A binder for this site has two kinds of chemistry to satisfy. The target, a bacterial AraC effector-binding domain-containing protein, presents tryptophans, tyrosines and methionines alongside acidic side chains and polar loops. Covering oily surface usually pays, but any polar group that loses its water in the process needs a new partner.

The target sequence: MNVTYEAKPAMTFIGYHTEIRPEEGYQKCPEFWDKEYAAKYARLWQTMKPETDVEKAILENGIGMFAICAESKNGFEYWIAGLYQGGDVPQGLELYSFPVSDWAVFTAKGPMPGSLQTLNTAVWEEWFPNDGQRYGANGAATLEVYSVGNPQSPDYECGIWVPVQGVRGRVL

The starting design, a 67-residue minibinder with three helices: MTKEEIKELLRKTSDALLDGDPEAEELFEELVDAHEEFVESSDDEKFHRYADVAIHMIWIYMLYKYN

Predicted starting complex, target first:
């Protein structure tokens, strides 16, 4: 499992979300993308002509290029999100902010959704209880990061970013 | 590569996918390649994000229509 540690500036995301129980994530997250993103905004990807304030925000802020997994009392909030560009926040969309931080950056290579699911399992079952504890990993909210490309390609890349307390000059 | 060429490829890819045309995946790959080329040659960050979203929505559609 490949990990790098990177400093990143404060980041604010804009998007929309649903509550997901932990044991349901691998089933419900894909359903959320299918039903509440691709299917819901079918006219938008067919035309690139936004008609509502939400559609304009989706395009202007790249909503869909990130997901956020944020702890909640009954599981996690799963967001479809983009890096906020500073404009209006229409009804139905919300902001989520991360402070300046160091991050553990993981990359998966291979066809979706299996490549990301395999990476996610390794991050939380292998990395987090070991190196994650060493670097003060904060699992309260994490990012899934997507690239433009063919999701069925063996070369498709995506990522998971996890906030950490930093690498204080230690050799990794 | 121009914005209008990217929009035309997107329209062709969308139509092919909705019609079940066997060329749909080739058109999608052409769209991705054209977008990469456009990003390298243009500083229109807003259009880059627009195209990123459209392409991402298309691959979500492809992913779950070909279970």
């Amino acid at each position: 499992m490949n990990v790098t540690y990177e400093a990143k500036p404060a980041m604010t995301f804009i998007g929309y979300h649903t509550e997901i129980r932990p044991e349901e994530g691998y089933q419900k997250c894909p359903e959320f993308w299918d039903k509440e993103y691709a299917a819901k905004y079918a006219r938008l990807w067919q035309t690139m002509k936004p008609e509502t304030d939400v559609e304009k925000a989706i395009l202007e802020n790249g909503i869909g290029m990130f997901a956020i997994c944020a702890e909640s009392k009954n599981g996690f909030e799963y967001w479809i999100a983009g890096l906020y560009q500073g404009g209006d926040v229409p009804q139905g969309l919300e902001l989520y902010s991360f402070p300046v931080s160091d991050w553990a950056v993981f990359t998966a290579k291979g066809p979706m959704p299996g490549s990301l699911q395999t990476l996610n399992t390794a991050v939380w079952e292998e990395w987090f209880p070991n190196d994650g504890q060493r670097y003060g990993a904060n699992g309260a909210a994490t990012l899934e990061v997507y690239s433009v490309g063919n999701p069925q390609s063996p070369d498709y890349e995506c990522g998971i970013w996890v906030p950490v307390q930093g690498v204080r000059g230690r050799v990794l | 590569m121009t914005k209008e060429e990217i929009k035309e490829l997107l329209r062709k890819t969308s139509d092919a996918l909705l019609d079940g045309d066997p060329e749909a995946e080739e058109l999608f790959e052409e769209l991705v390649d054209a977008h990469e080329e456009f990003v390298e040659s243009s500083d229109d960050e807003k259009f880059h994000r627009y195209a990123d979203v459209a392409i991402h929505m298309i691959w979500i559609y492809m992913l779950y229509k070909y279970n």

Nothing here has been measured in a lab; the structures and all effects on binding are a model's predictions. The binder's third helix supplies most of the starting contacts, while its first meets target W45, Q46 and M48 and its second meets the target loop around N150. Each candidate applies one or more edits to the binder, working from the best design so far.

The first candidate is L10N, which puts a polar amide in place of a first-helix leucine resting on target M48. Predicted affinity falls sharply. The asparagine still touches M48 and even hydrogen bonds to the backbone of target W45, but binder A54 loses contact with that tryptophan. The new bond probably cannot repay the cost of stripping water from the amide.

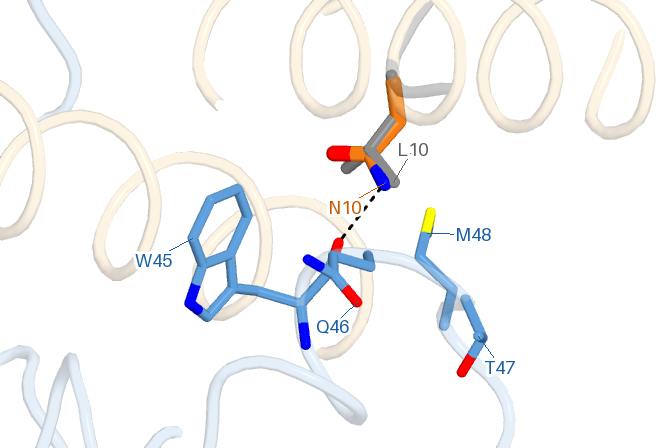
L10N beside target W45, Q46, T47 and M48, with the old side chain in gray, the new one in orange and target residues in blue. Only one of the repeated predictions is pictured each time, with dashes for its possible hydrogen bonds; some don't hold up in repeat predictions, and the text doesn't count them.

I55V trims one carbon from a third-helix isoleucine that touches target V148. The result is a far poorer predicted binder. The model cannot place it on the target with confidence, so there are no contacts to explain why so small a change costs so much.

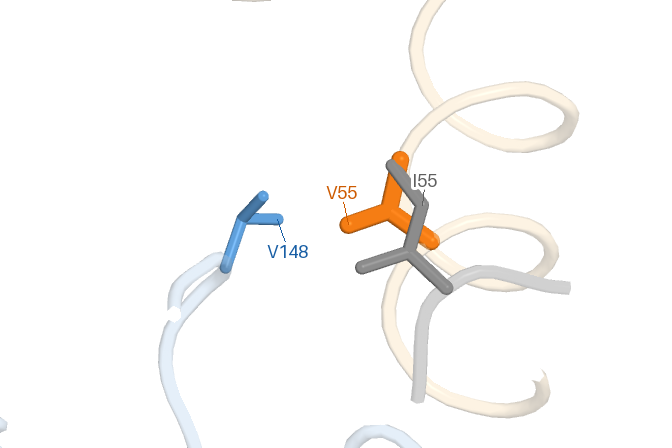
I55V with target V148.

L10P exchanges the leucine against target M48 for proline. This is predicted to be severely damaging, and no reliable binding arrangement emerges. Proline cannot donate the backbone hydrogen bond that a helix needs, so it likely distorts the first helix.

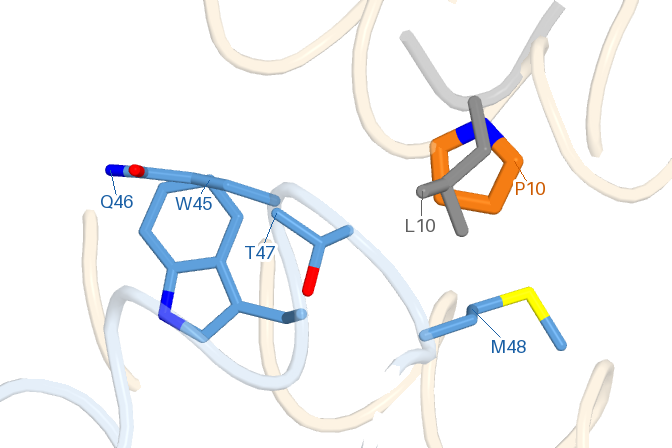
L10P laid onto the earlier design's pose, near target W45, Q46, T47 and M48.

In the third helix, I60L rearranges the branching of a side chain that lies against target W33, Y37 and A38. The edit is predicted to destabilize the complex greatly. Leucine keeps both aromatic partners but misses A38, and binder L10, S14 and A54 each lose a contact too. Since the two residues are similarly oily, shape is the likely issue.

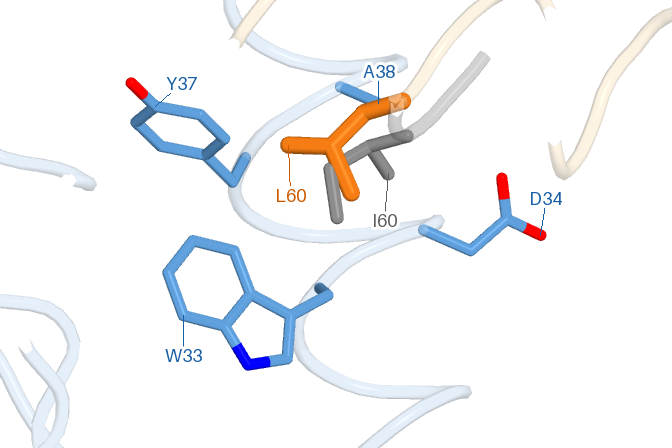
I60L among target W33, D34, Y37 and A38.

L18M replaces the first-helix leucine that leans on target Q46. Predicted affinity is about unchanged, and the starting design stays. Methionine only grazes target W45 and Q46, while binder K65 picks up a salt bridge to target D34. A flexible nonpolar chain seems an adequate stand-in here.

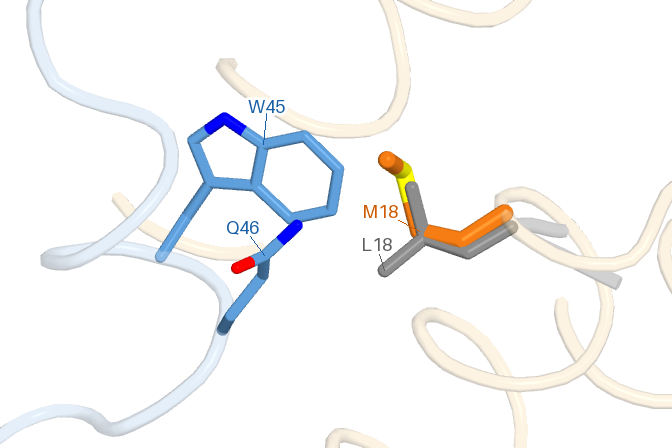
L18M next to target W45 and Q46.

L18H offers target Q46 a polar ring in place of the same leucine. By the model, this candidate is much less likely to bind. Histidine does hydrogen bond to Q46, but binder L10, S14 and Y50 lose their respective contacts with target M48, Q46 and E60. That scattered loss of packing may outweigh the bond.

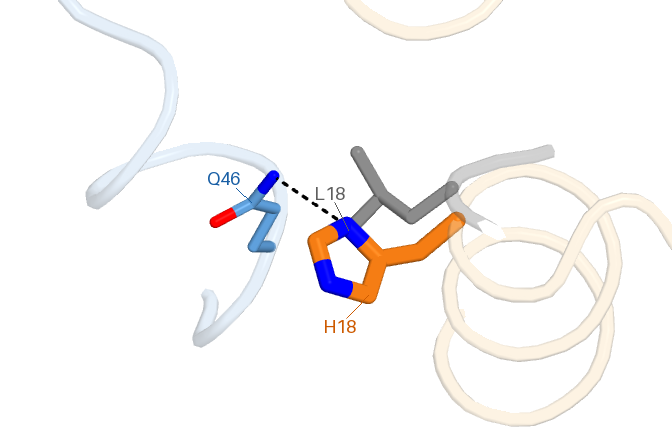
L18H with target Q46.

Y50N removes a third-helix aromatic ring that spans target M48, L59 and E60. Predicted affinity falls. Of those partners, asparagine reaches only L59, which suggests that it is too short to cover this patch.

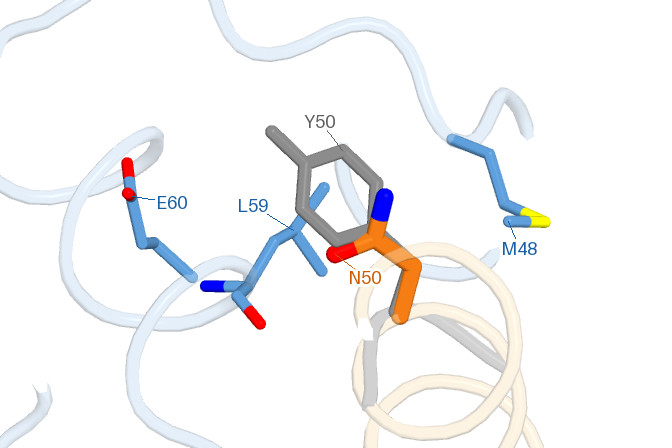
Y50N beside target M48, L59 and E60.

With L18V, the leucine on target Q46 becomes a shorter residue, branched close to the backbone. The model predicts a much less stable complex. Valine scarcely reaches Q46. Its shorter reach and weaker preference for helices may both matter in this setting, though the contacts say little about the size of the drop.

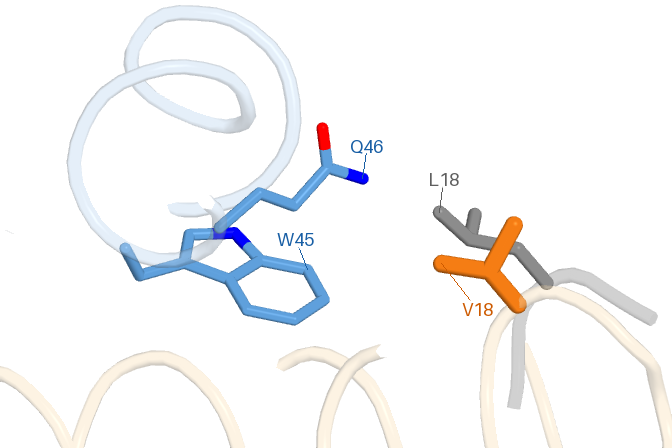
L18V near target W45 and Q46.

K65R changes a lysine near the end of the third helix that has no consistent target partner. The edit is predicted to be advantageous, making this the best design so far. Arginine forms a salt bridge with target D34, although binder F28, V32 and Y50 give up some packing. Its broad charged tip may meet the aspartate more easily. Still, a similar bridge accompanies L18M without predicted gain, so it may be only part of the reason.

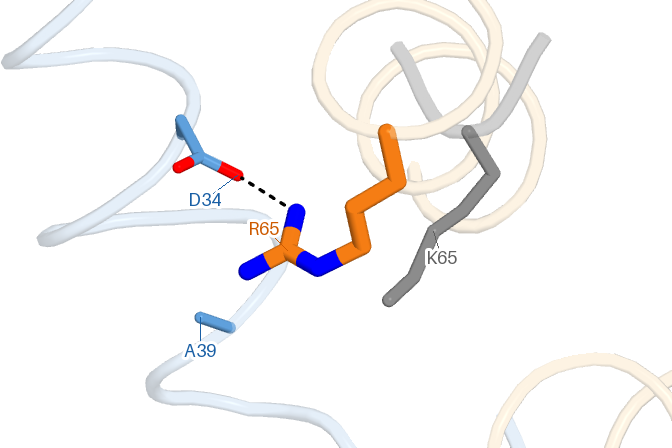
K65R with target D34 and A39.

Building on R65, the next candidate is L18K+Y50F+Y61L+M62I. Beforehand, L18 touches target Q46, Y50 touches target L59 and E60, Y61 covers target A38, A39 and W45, and M62 brushes target Q152. The combination is a poorer predicted binder. F50 now meets target M48 and L59, and I62 settles against Q152, but K18 hardly reaches Q46 and L61 keeps only W45. Lost coverage, including at binder L10 and S14, may be responsible, though no single edit can be blamed.

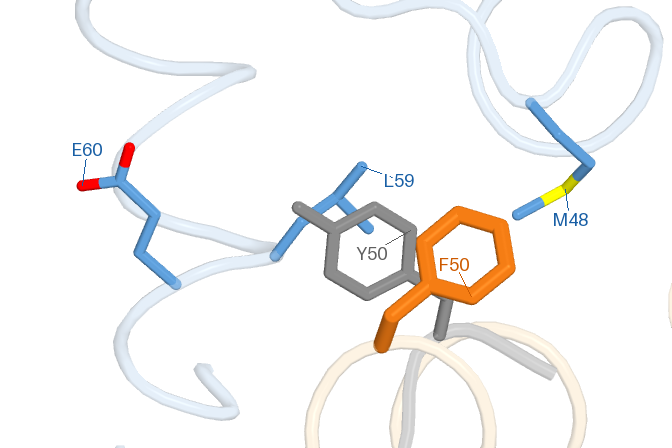
Y50F beside target M48, L59 and E60.

Y50V puts a small branched side chain where tyrosine rests on target L59 and E60. Predicted affinity drops steeply. Valine holds only L59, and although the second helix gains contacts, binder L10, F47 and A54 lose some around target W45 to M48. As with asparagine, short reach is a plausible cause, and being nonpolar does not appear to compensate.

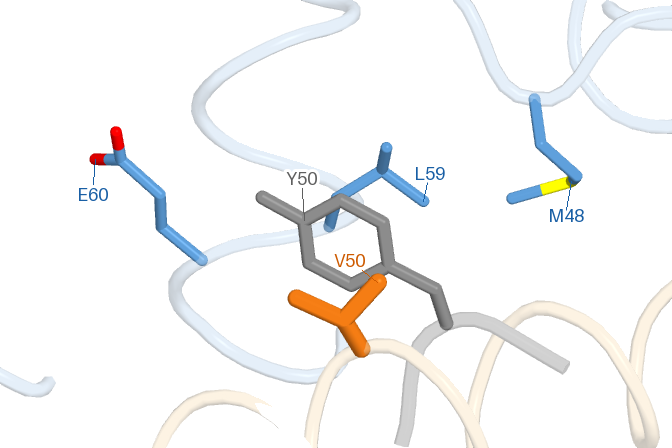
Y50V with target M48, L59 and E60.

A54L enlarges a third-helix alanine whose methyl group touches target W45 and M48. This is predicted to stabilize the complex, and L54 joins R65 in the best design so far. Leucine keeps both partners and adds target L44 and L59, while binder S14 gains a hydrogen bond to the backbone of W45. The larger side chain probably fills hydrophobic space that alanine leaves open.

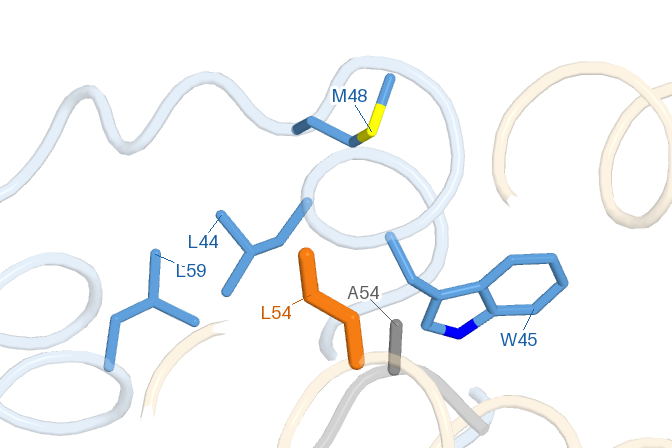
A54L among target L44, W45, M48 and L59.

E29D+V32F+D52L+R65Q spans the second and third helices. E29 grazes target N150, V32 sits on target G149, D52 lies against target M65 and V148, and R65 pairs with target D34. Together the edits are predicted to be highly damaging. D29 and F32 keep the same neighbors, but L52 loses M65, Q65 trades the salt bridge for a hydrogen bond, and binder R49 lets go of target Q85. Any of these losses could contribute.

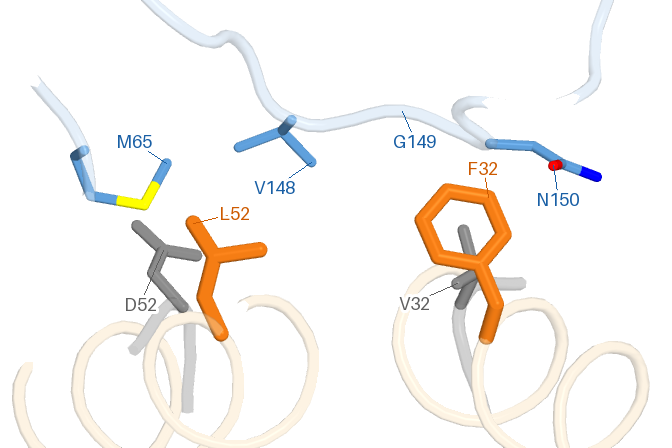
V32F+D52L near target M65, V148, G149 and N150.

Next comes E29R+E36D+M57K+I58L. The two glutamates only skim target N150 and V148, whereas M57 nestles among target Y37, Y41, L44 and W45, and binder I58 touches W45. This candidate is far less likely to bind, by the model, which finds no convincing placement for it. Burying a lysine's charge in the hydrophobic surroundings of position 57 is a reasonable suspect, but that edit is not tested alone.

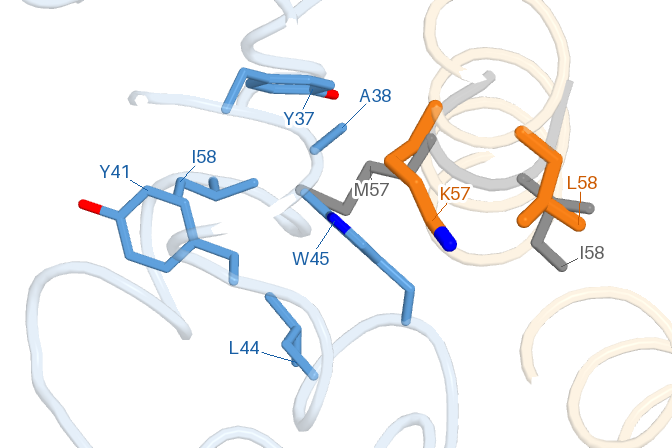
M57K+I58L with target Y37, A38, Y41, L44, W45 and I58.

V53A+M57K+I60R+N67R changes that same methionine, together with V53 on target L59 and G62, I60 on target W33, Y37 and A38, and the terminal N67, which brushes target Q152. Predicted affinity plunges, and the modelled complex is too uncertain to read contacts from. Two charges now replace side chains facing aromatic surface, which likely carries a heavy cost in lost hydration. Shrinking V53 may add to it.

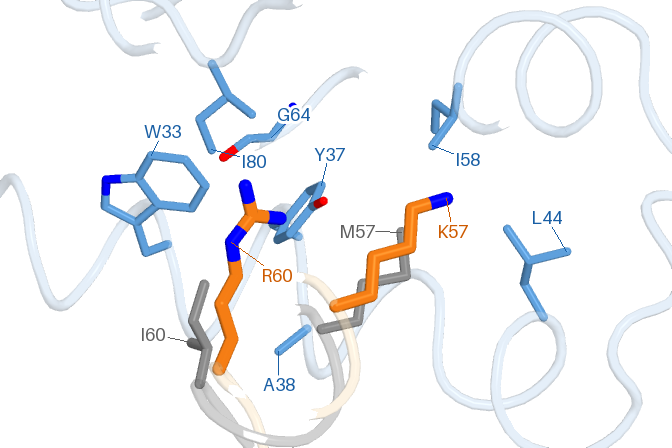
M57K+I60R laid onto the earlier design's pose, with target W33, Y37, A38, L44, I58, G64 and I80.

S14A+V32A+H56R+W59Y involves all three helices. S14 touches target W45 and bonds to its backbone, V32 meets target G149, H56 lies against target W33, M65 and Y146, and W59 rests on target M112 and P151. Predicted affinity rises, and all four edits enter the best design so far.

A14 stays on W45, and A32 now meets target N150. R56 retains the histidine's partners and adds a hydrogen bond to the backbone of target G64. Y59 bonds to the backbone of M112 while lying against target P151 and Q152. Combining packing with backbone hydrogen bonds may explain the gain, but the credit belongs to the set.

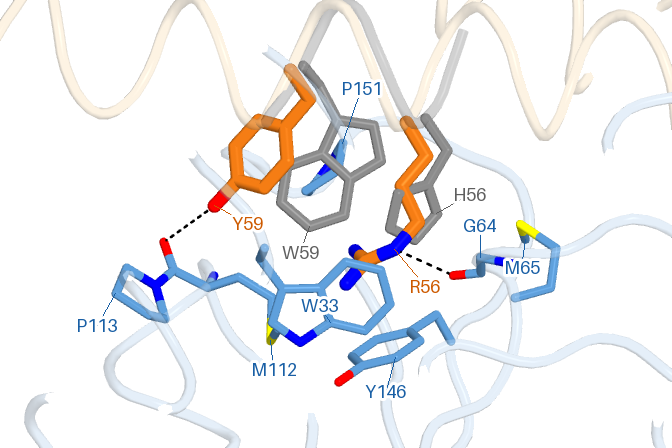
H56R+W59Y among target W33, G64, M65, M112, P113, Y146 and P151.

E36A+Y50R+Y59W+R65K alters the glutamate on target V148 and G149, the tyrosines bonded to the backbones of target M48 and M112, and the arginine paired with target D34. The set is predicted to be tolerated, with no clear gain, and is not carried forward. A36 makes only light contact and both backbone bonds disappear. However, R50 stays on target L59, W59 covers target M112, P151 and Q152, and K65 keeps the salt bridge. Large side chains at 50 and 59 may preserve enough packing to compensate.

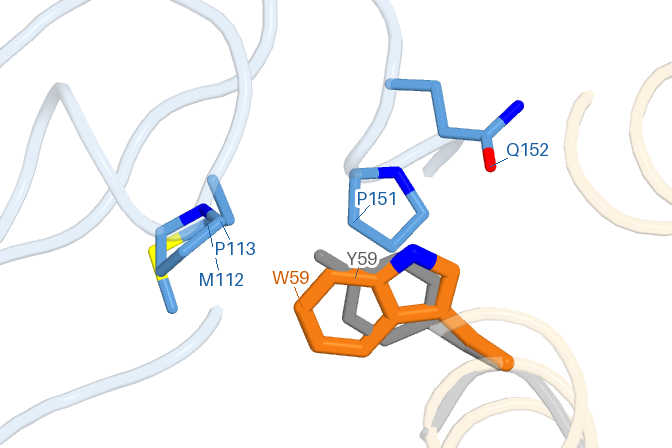
Y59W beside target M112, P113, P151 and Q152.

In L17S+L18V+L63K+R65Y, the outgoing residues are L17 on target W45, L18 on target W45 and Q46, L63 on target P113, and R65 opposite target D34. Predicted affinity holds about level, so the best design so far is unchanged. S17 and Y65 have no lasting target contacts, while V18 and K63 keep their predecessors' partners. The salt bridge thus seems dispensable in this combination. Valine at 18, predicted to be so costly earlier, here reaches both W45 and Q46, suggesting that its effect depends on the surrounding sequence.

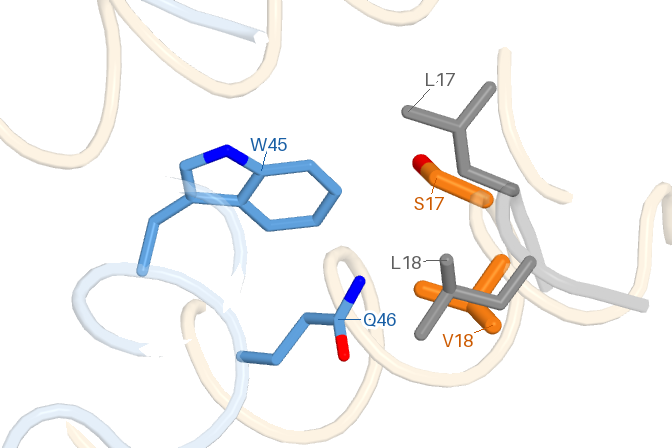
L17S+L18V near target W45 and Q46.

The best design overall carries S14A+V32A+A54L+H56R+W59Y+K65R and is a far better predicted binder than the start, with a confidently modelled interface.

Its sequence: MTKEEIKELLRKTADALLDGDPEAEELFEELADAHEEFVESSDDEKFHRYADVLIRMIYIYMLYRYN

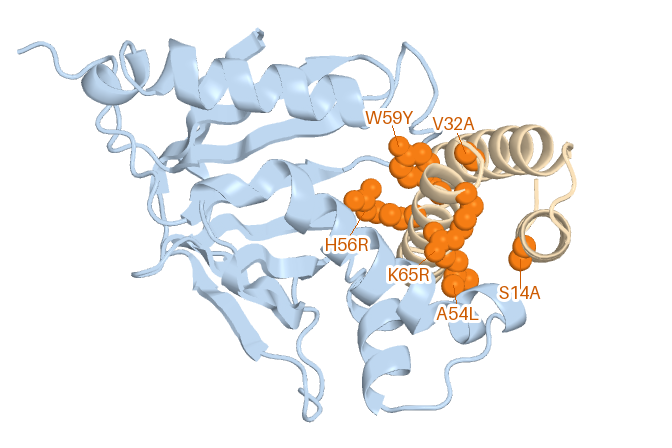
The whole final complex, with the target in pale blue, the binder in pale orange and side chains that differ from the start as orange spheres.

For this target, the predictions favor a closely fitted hydrophobic face on the binder's third helix. That means leucine at 54 against target L44, W45, M48 and L59, methionine at 57 among target Y37, Y41 and W45, and isoleucine at 60 against target W33, Y37 and A38. Position 55 also prefers isoleucine to valine. In the first helix, the model favors leucine at 10 on target M48, with leucine or methionine the safest choices at 18.

Around that core, it favors long or aromatic side chains that can both pack and make polar contacts. Arginine at 56 and tyrosine at 59, which arrive together with alanines at 14 and 32, bond to the target's backbone, as does tyrosine at 50. Arginine at 65, opposite target D34, improves predicted binding as a single edit, although 50, 59 and 65 all accept alternatives in some combinations.

The predictions argue against proline or asparagine at 10, short side chains at 50 and, on the less direct evidence of combined edits, positive charges at 57 and 60. They also warn against giving up packing for a lone hydrogen bond, and against assuming that one hydrophobic side chain can replace another of a different shape.